# Reshaping a minibinder against an archaeal esterase

We began with a 64-residue minibinder that had no settled way of sitting on its target, an esterase from Archaea.

The target: MREHTSHFRVGFGDTDSTGRVYFPVYVRWIDEAFIEMLRLAGVTFKPDGGLRVDDETLGVTFVIGEYSCRIESPSTYDDQILVRVHVEEVRKKVLRVEALISTPAQDLILAKGGITYVCVDMSSGKSAEIPDKILSRIL

The starting design: MERVYKEGDLVTILPLTNQTILIVEKDKTASHYLVEDGKDIYLATAKLVDGHVVDFKVRLPYLN

Computed backbone of the complex, before any changes:
């Protein structure tokens, strides 16, 4: 399965009143890294959330069904963060992305987390099978 | 509708999804259901160490 690493830098808008990264930010980083992985594979979102493979609109989207994170070490303003995502599991309508979040040297694990995505048909609003055109780009 | 809380004494608003989530102490789990936008109910858990969230899981309702 495909893997991707994104870089982030902690901004003031990412921190809480204690100066540490606000805990939902880890999930935003995972989601953004997965979206970038999709883009590099030719899978992009339209502004309405609809998925394209190259220039072909598919009539489905991914929505978040579940997310989780375990924070091993806190991070603070101006820290640099690596987020490595991979597709851990694919089911008919569901896809699980897992992430390892580390320092730039990758010598310290900062957090581990993941997101479960559900494929949804945009016209019906109901779950749908992940199109094979998408699967061929992420498997 | 007003929020319903279980034992554990901590409430955190999770802005990533525009949802309100009840978070409880590390040894307890609360199911908290909020009607967000009038329709959706969410389940969340979290673990705290010295007031900081160190482990969390949120399940969003399946979109219909």
């Amino acid at each position: 399965m495909r893997e991707h690493t994104s870089h982030f830098r902690v901004g003031f808008g990412d921190t809480d009143s204690t100066g540490r990264v606000y805990f939902p930010v880890y999930v935003r980083w995972i989601d953004e890294a997965f979206i970038e992985m999709l883009r590099l594979a030719g899978v992009t979102f339209k502004p309405d959330g609809g998925l394209r493979v190259d220039d072909e609109t598919l009539g489905v989207t991914f929505v978040i069904g579940e997310y989780s994170c375990r924070i091993e070490s806190p991070s603070t303003y101006d820290d640099q963060i690596l987020v490595r995502v991979h597709v851990e599991e694919v089911r008919k309508k569901v896809l699980r992305v897992e992430a390892l979040i580390s320092t730039p040297a990758q010598d310290l694990i900062l957090a581990k987390g993941g997101i479960t995505y559900v494929c949804v048909d945009m016209s019906s609003g109901k779950s749908a099978e992940i199109p094979d055109k998408i699967l061929s780009r992420i498997l | 509708m007003e929020r319903v809380y279980k034992e554990g004494d901590l409430v955190t608003i999770l802005p990533l999804t525009n949802q309100t989530i009840l978070i409880v102490e590390k040894d307890k789990t609360a199911s908290h259901y909020l009607v967000e936008d009038g329709k959706d109910i969410y389940l969340a858990t979290a673990k705290l160490v010295d007031g900081h969230v160190v482990d969390f899981k949120v399940r969003l309702p399946y979109l219909n």

Every structure and outcome here was computed, so take the effects on binding as informed guesses that nobody measured. A script chose the substitutions, always applying them to the best design so far.

## Round 1: K57R and L60F

Against the starting design, K57R with L60F was predicted to be about equivalent. In the binder's fifth strand, one substitution kept a positive charge and the other enlarged a hydrophobic side chain. Neither design had a reliable placement, and we kept the original.

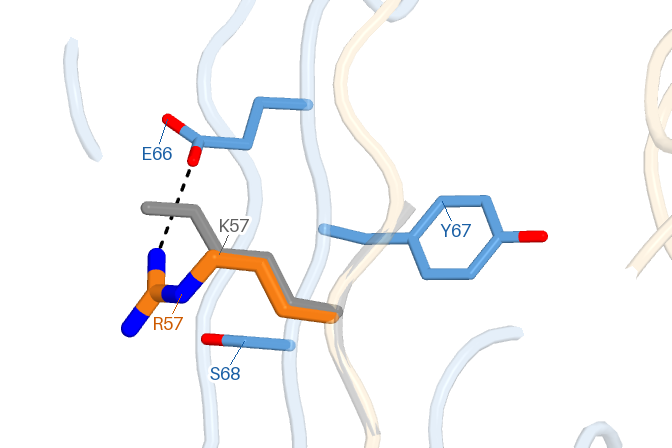
K57R beside the target's Glu66, Tyr67 and Ser68, with the old side chain gray, the new one orange and target residues blue. Each close-up shows one of several predicted models, with close polar atoms joined by dashes; the description keeps to bonds found in a majority of the models.

## Round 2: P15S, R59E and L60P

For P15S, R59E and L60P, the predicted call was worse. They removed a proline from the first strand, then reversed a charge and added a proline in the fifth. Proline cannot donate a backbone hydrogen bond, a possible liability there, but we had no dependable contacts to check.

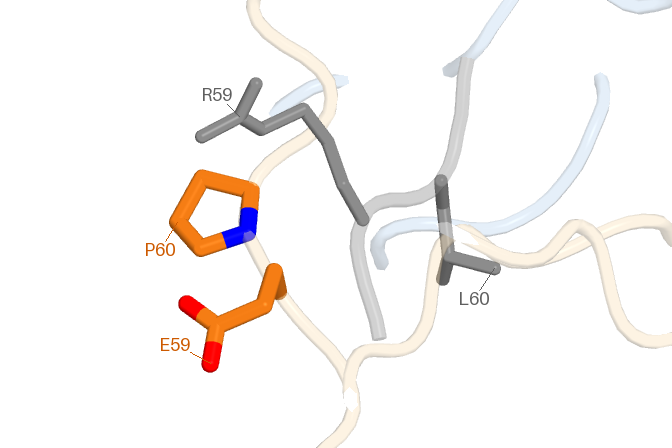
L60P and R59E, with the old binder laid onto the new pose and no target residue near enough to draw.

## Round 3: R3K and S31D

For binding, R3K with S31D was predicted to be beneficial, and we carried both forward. The binder now had a credible pose. The backbone of its loop residue Lys3 hydrogen-bonded to the target's Ser17, while its Asp31, in the third strand, made no lasting contact. That hardly explained the gain.

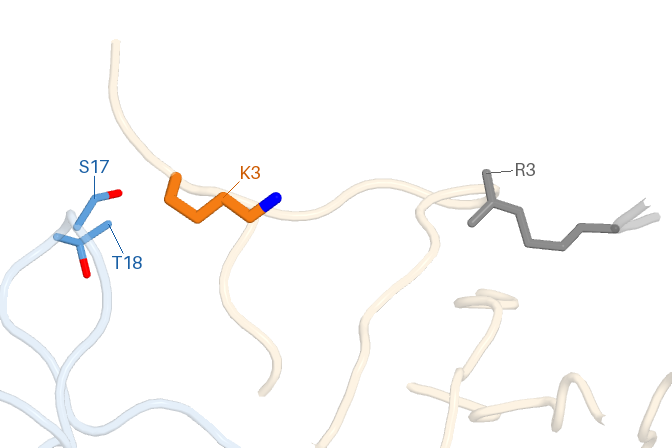
R3K near the target's Ser17 and Thr18, with the old binder laid onto the new pose.

## Round 4: K28D, V54I and K57R

Against the best design so far, K28D, V54I and K57R were predicted to be worse. The binder's Lys28 had made no steady contact, its Val54 had paired backbones with the target's Ile71, and its Lys57 had formed a salt bridge with the target's Glu66. The pose became uncertain, with no clear culprit.

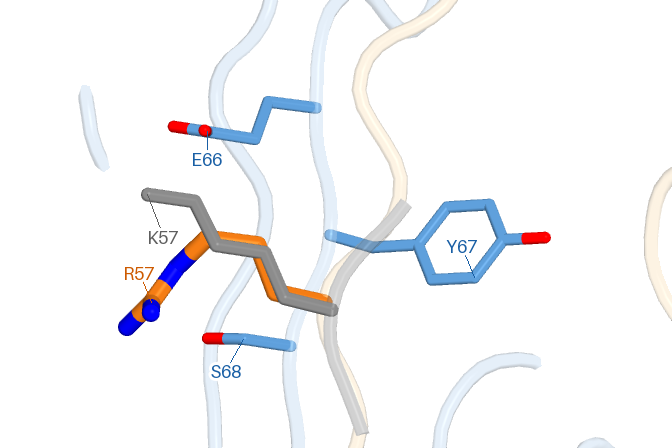
K57R beside the target's Glu66, Tyr67 and Ser68.

## Round 5: V54I and K57M

For V54I with K57M, the predicted call was much worse, and the placement was again unreliable. Methionine could not reproduce the lysine's salt bridge to the target's Glu66. That may have mattered, although the previous round had lost ground with the charge intact.

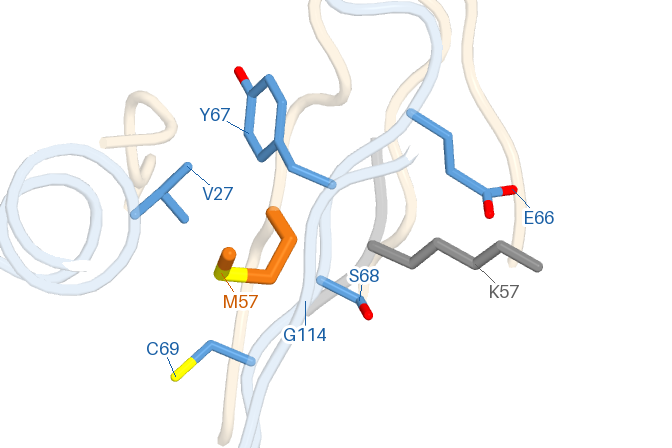
K57M laid onto the earlier pose, near target residues including Glu66, Tyr67 and Ser68.

## Round 6: F56Y and R59I

For binding, F56Y with R59I was predicted to be strongly detrimental, leaving no trustworthy pose. The binder's Phe56 had nestled among the target's Phe23, Val27, Tyr67 and Cys69, and its Arg59 had formed another salt bridge to Glu66. We had added a hydroxyl and removed a charge together, so their effects were inseparable.

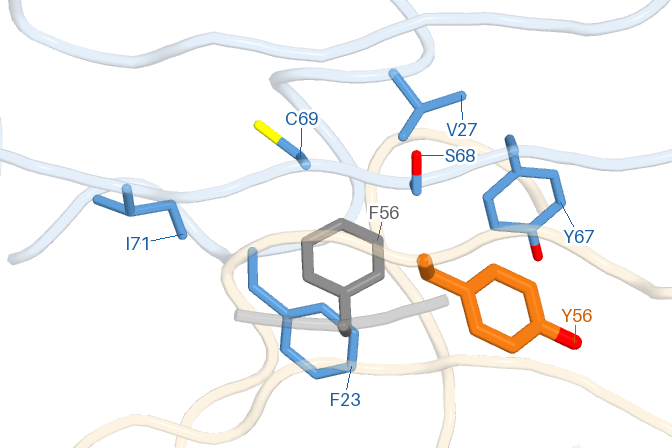
F56Y laid onto the earlier pose, among target residues including Phe23, Val27, Tyr67 and Cys69.

## Round 7: M1L, Y5R and L16F

Compared with the best design so far, M1L, Y5R and L16F were predicted to be worse. The binder's Met1 had only grazed the target, but its Tyr5 had rested on the target's Phe23, and its Leu16 against Val27, Asp31, Ile64 and Tyr67. Added charge or bulk at these contacts may explain why the pose became doubtful.

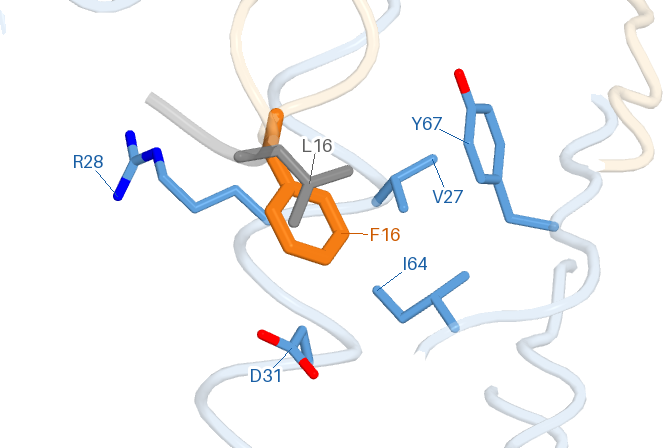
L16F among the target's Val27, Arg28, Asp31, Ile64 and Tyr67.

## Round 8: Y5F and F56M

For Y5F with F56M, the predicted call was much worse, with no settled placement. Both original binder rings had touched the target's Phe23. Position 5 lost only a hydroxyl, whereas position 56 lost its ring, perhaps leaving that hydrophobic patch poorly filled.

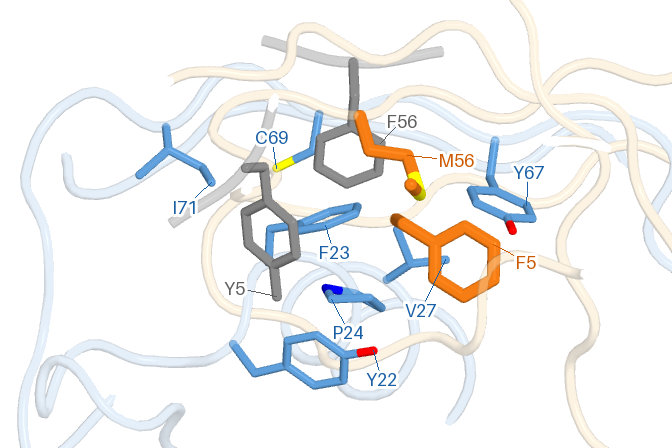
F56M and Y5F laid onto the earlier pose, near target residues including Phe23, Val27 and Tyr67.

## Round 9: Q19Y, L63I and N64F

For binding, Q19Y, L63I and N64F were predicted to be strongly detrimental. The binder's Gln19 had hydrogen-bonded to the target's Tyr67; in its tail, Leu63 had lain against the target's Gly65 and Thr116, and Asn64 had brushed Ser127. Swapping two amides for bulky rings may have unsettled the pose, which became unreliable.

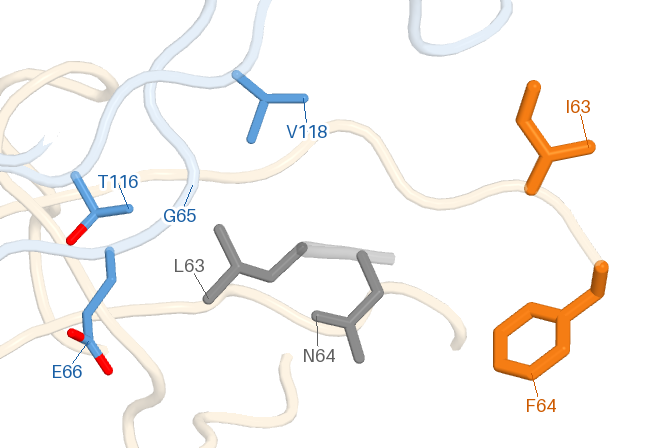
N64F and L63I laid onto the earlier pose, near the target's Gly65, Glu66, Thr116 and Val118.

## Round 10: I21L and L63I

Against the best design so far, I21L with L63I was predicted to be worse. The binder's Ile21, in the second strand, had only skimmed the target's Tyr67. Both substitutions merely moved a side-chain branch, yet the placement became uncertain, for reasons the contacts did not reveal.

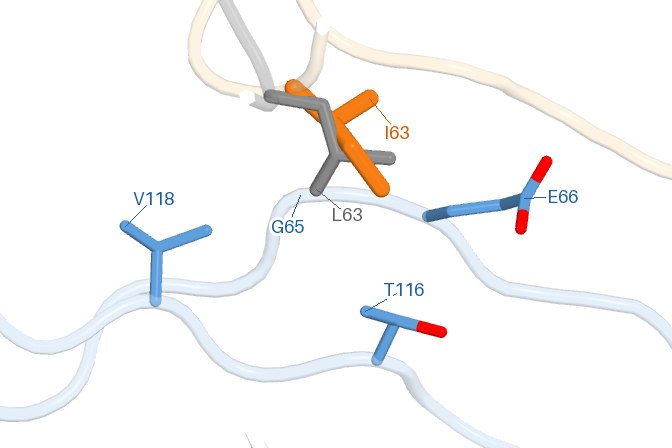
L63I near the target's Gly65, Glu66, Thr116 and Val118.

## Round 11: T17I, D40L and V54I

For T17I, D40L and V54I, the predicted call was much better, and we kept all three. The binder's loop residue Thr17 had scarcely reached the target's Ile64. Now Ile17 lay against the target's Asp31, Ile35 and Phe45, with its backbone hydrogen-bonded to Asp31. Binder position 40 still made no steady contact, and position 54 kept its backbone pairing.

Burying the isoleucine was a plausible benefit, but the whole pose also shifted. The binder's Thr12 and Leu14 gained contacts with the target's Tyr22, Pro24 and Val27, while its Tyr5 left the target's Phe23.

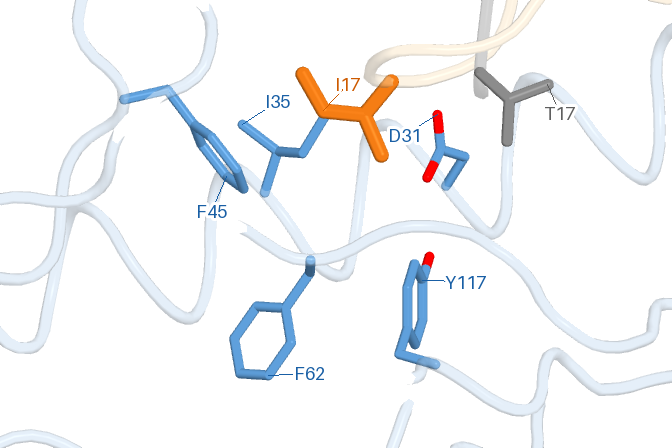
T17I near target residues including Asp31, Ile35 and Phe45, with the old binder laid onto the new pose.

## Round 12: F56Y and L63I

For binding, F56Y with L63I was predicted to be beneficial, and both were carried forward. The binder's Tyr56 preserved the ring's packing and added a hydrogen bond to the backbone of the target's Phe23, plausibly anchoring it. Binder position 63 moved from the target's Gly65, Thr116 and Val118 to Val120, Lys126 and Ser127. Both substitutions had appeared in earlier losing combinations, so context evidently mattered.

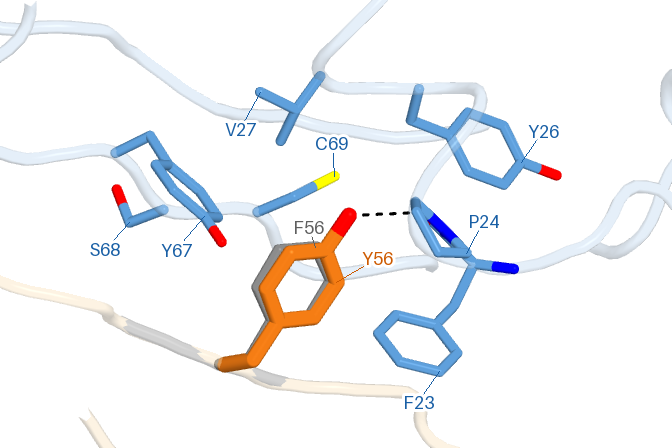
F56Y among target residues including Phe23, Val27, Tyr67 and Cys69.

## Round 13: L16K and L60F

Against the best design so far, L16K with L60F was predicted to be much worse. The binder's Phe60 retained the leucine's contacts with the target's Ile64, Gly65 and Tyr67. Its Lys16, however, left the site by the target's Val27 and Tyr67 for Phe45, Phe62 and Val63, and the pose shifted. A charge probably suited these hydrophobic surroundings poorly.

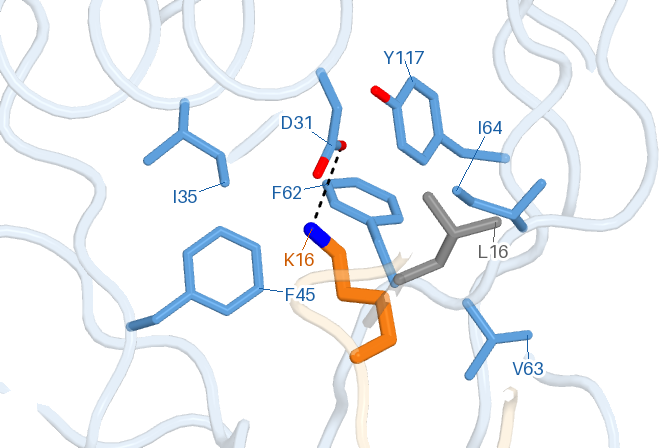
L16K near target residues including Phe45, Phe62 and Val63, with the old binder laid onto the new pose.

## Round 14: E25D and H52R

For E25D with H52R, the predicted call was much worse, with no dependable pose. The binder's Glu25 had hydrogen-bonded to the target's Tyr22, and its His52 had leaned on the target's Thr18 and Arg20. Aspartate may have fallen short, or the new arginine may have been repelled by Arg20.

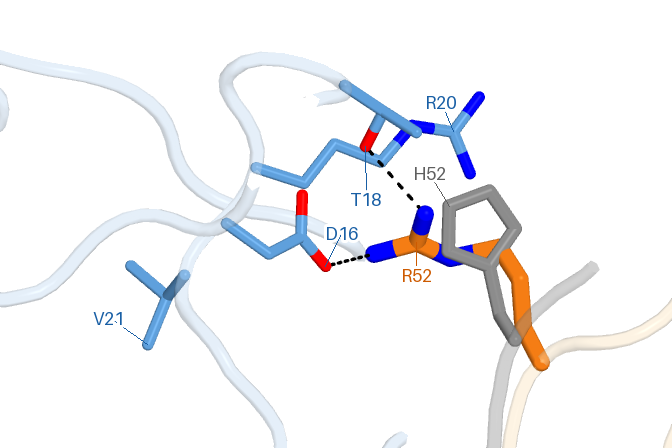
H52R near the target's Asp16, Thr18, Arg20 and Val21.

## Round 15: K57R and I63L

For binding, K57R with I63L was predicted to be detrimental. The binder's Arg57 kept the salt bridge to the target's Glu66 but came close to its like-charged Arg96. The binder's Leu63 returned from the target's Val120, Lys126 and Ser127 to Gly65, Thr116 and Val118. Either change could have been costly.

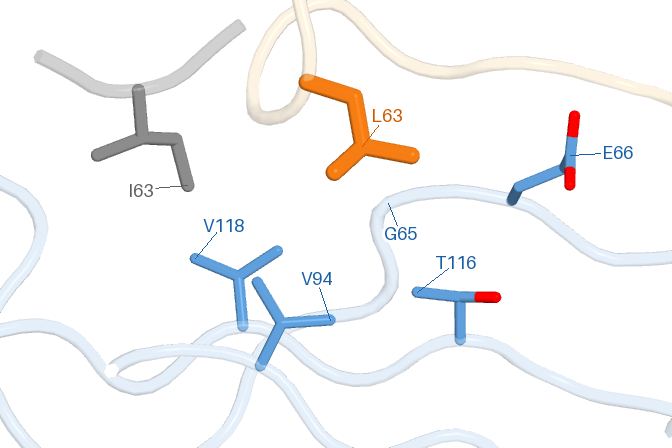
I63L near target residues including Gly65, Thr116 and Val118, with the old binder laid onto the new pose.

## Round 16: H32Y and I63G

Compared with the best design so far, H32Y with I63G was predicted to be much worse. The binder's Tyr32, in the third strand, touched the target's Phe23 as histidine had. Glycine surrendered the tail's side-chain packing and just grazed the target's Gly65, a likely cost. The binder's Leu14 and Ile21 also lost contact with the target's Tyr67.

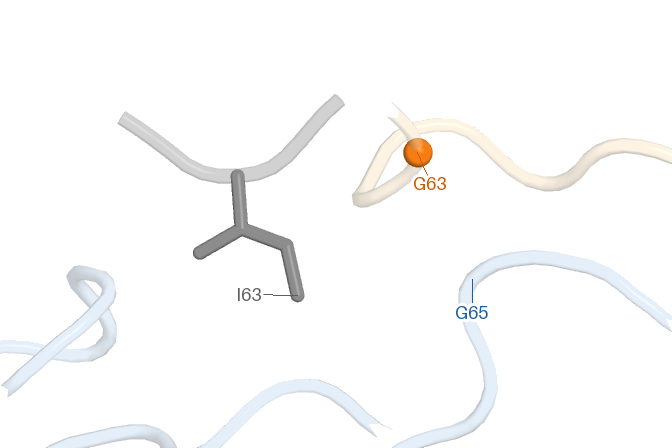
I63G near the target's Gly65, with the old binder laid onto the new pose.

## Round 17: H32F and Y56F

For H32F with Y56F, the predicted call was much worse. The binder's Phe32 reached the target's Tyr67 as well as Phe23, but its Phe56, though still packed, lost the hydrogen bond to Phe23's backbone. The binder's first strand also lost contacts with the target's Arg28 and Tyr67. The extra ring contact apparently did not compensate.

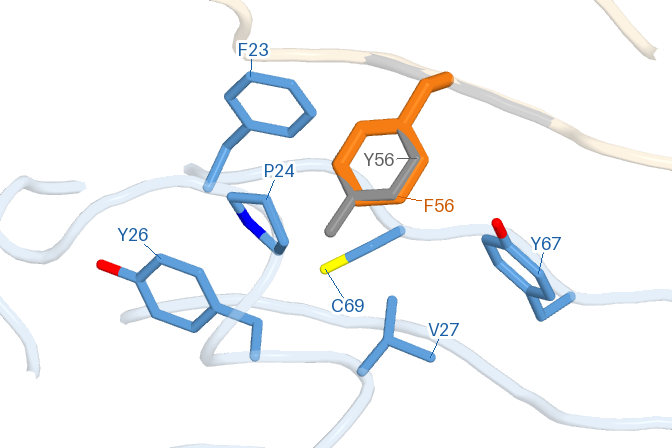
Y56F among target residues including Phe23, Val27, Tyr67 and Cys69.

## Round 18: I17T and Y56F

For binding, I17T with Y56F was predicted to be strongly detrimental. The binder's Thr17 added a hydrogen bond to the target's Asp31 and still touched Phe45, but no longer packed against Asp31 or Ile35. Its Phe56 again lacked the bond to the target's Phe23. Both losses plausibly counted, though neither was tested alone.

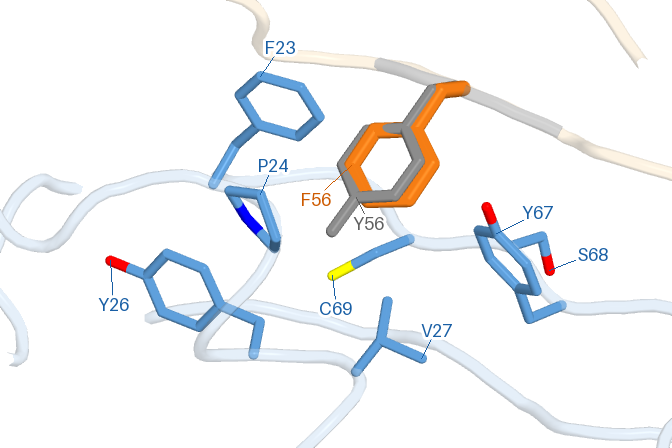
Y56F among target residues including Phe23, Tyr67, Ser68 and Cys69.

## The resulting design

The overall best came from round 12 and carried R3K, S31D, T17I, D40L, V54I, F56Y and L63I. It was predicted to bind far better than the start, through a confidently modelled interface.

Its sequence: MEKVYKEGDLVTILPLINQTILIVEKDKTADHYLVEDGKLIYLATAKLVDGHVIDYKVRLPYIN

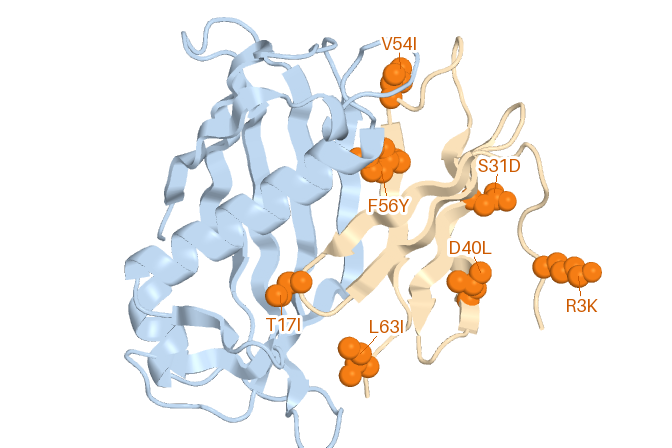
The whole complex, with the target pale blue, the binder pale orange and side chains that differ from the start as orange spheres.

## What this target wants

So what did the predictions favor? The foundation was strand pairing, with binder positions 54, 56, 58 and 60 making backbone hydrogen bonds to the target's Ile71, Cys69, Tyr67 and Gly65. Alongside, the binder's Lys57 and Arg59 met the target's Glu66, and its Asp55 met the target's Arg70.

At binder position 56, they favored tyrosine, whose ring packed between the target's helix and strand while its hydroxyl reached Phe23's backbone. They favored aliphatic side chains on the binder too: Leu16 against the target's Val27 and Tyr67, Ile17 against Ile35 and Phe45, and Ile63 against Val120. Around the target's Tyr22 and Arg20, they favored keeping the binder's Glu25 and His52.

They argued against charge or extra bulk at binder position 16, losing the ring or hydroxyl at 56, stripping the side chain from 63, and neutralizing 57 or 59. Because substitutions always came in groups, each of these preferences remains an inference.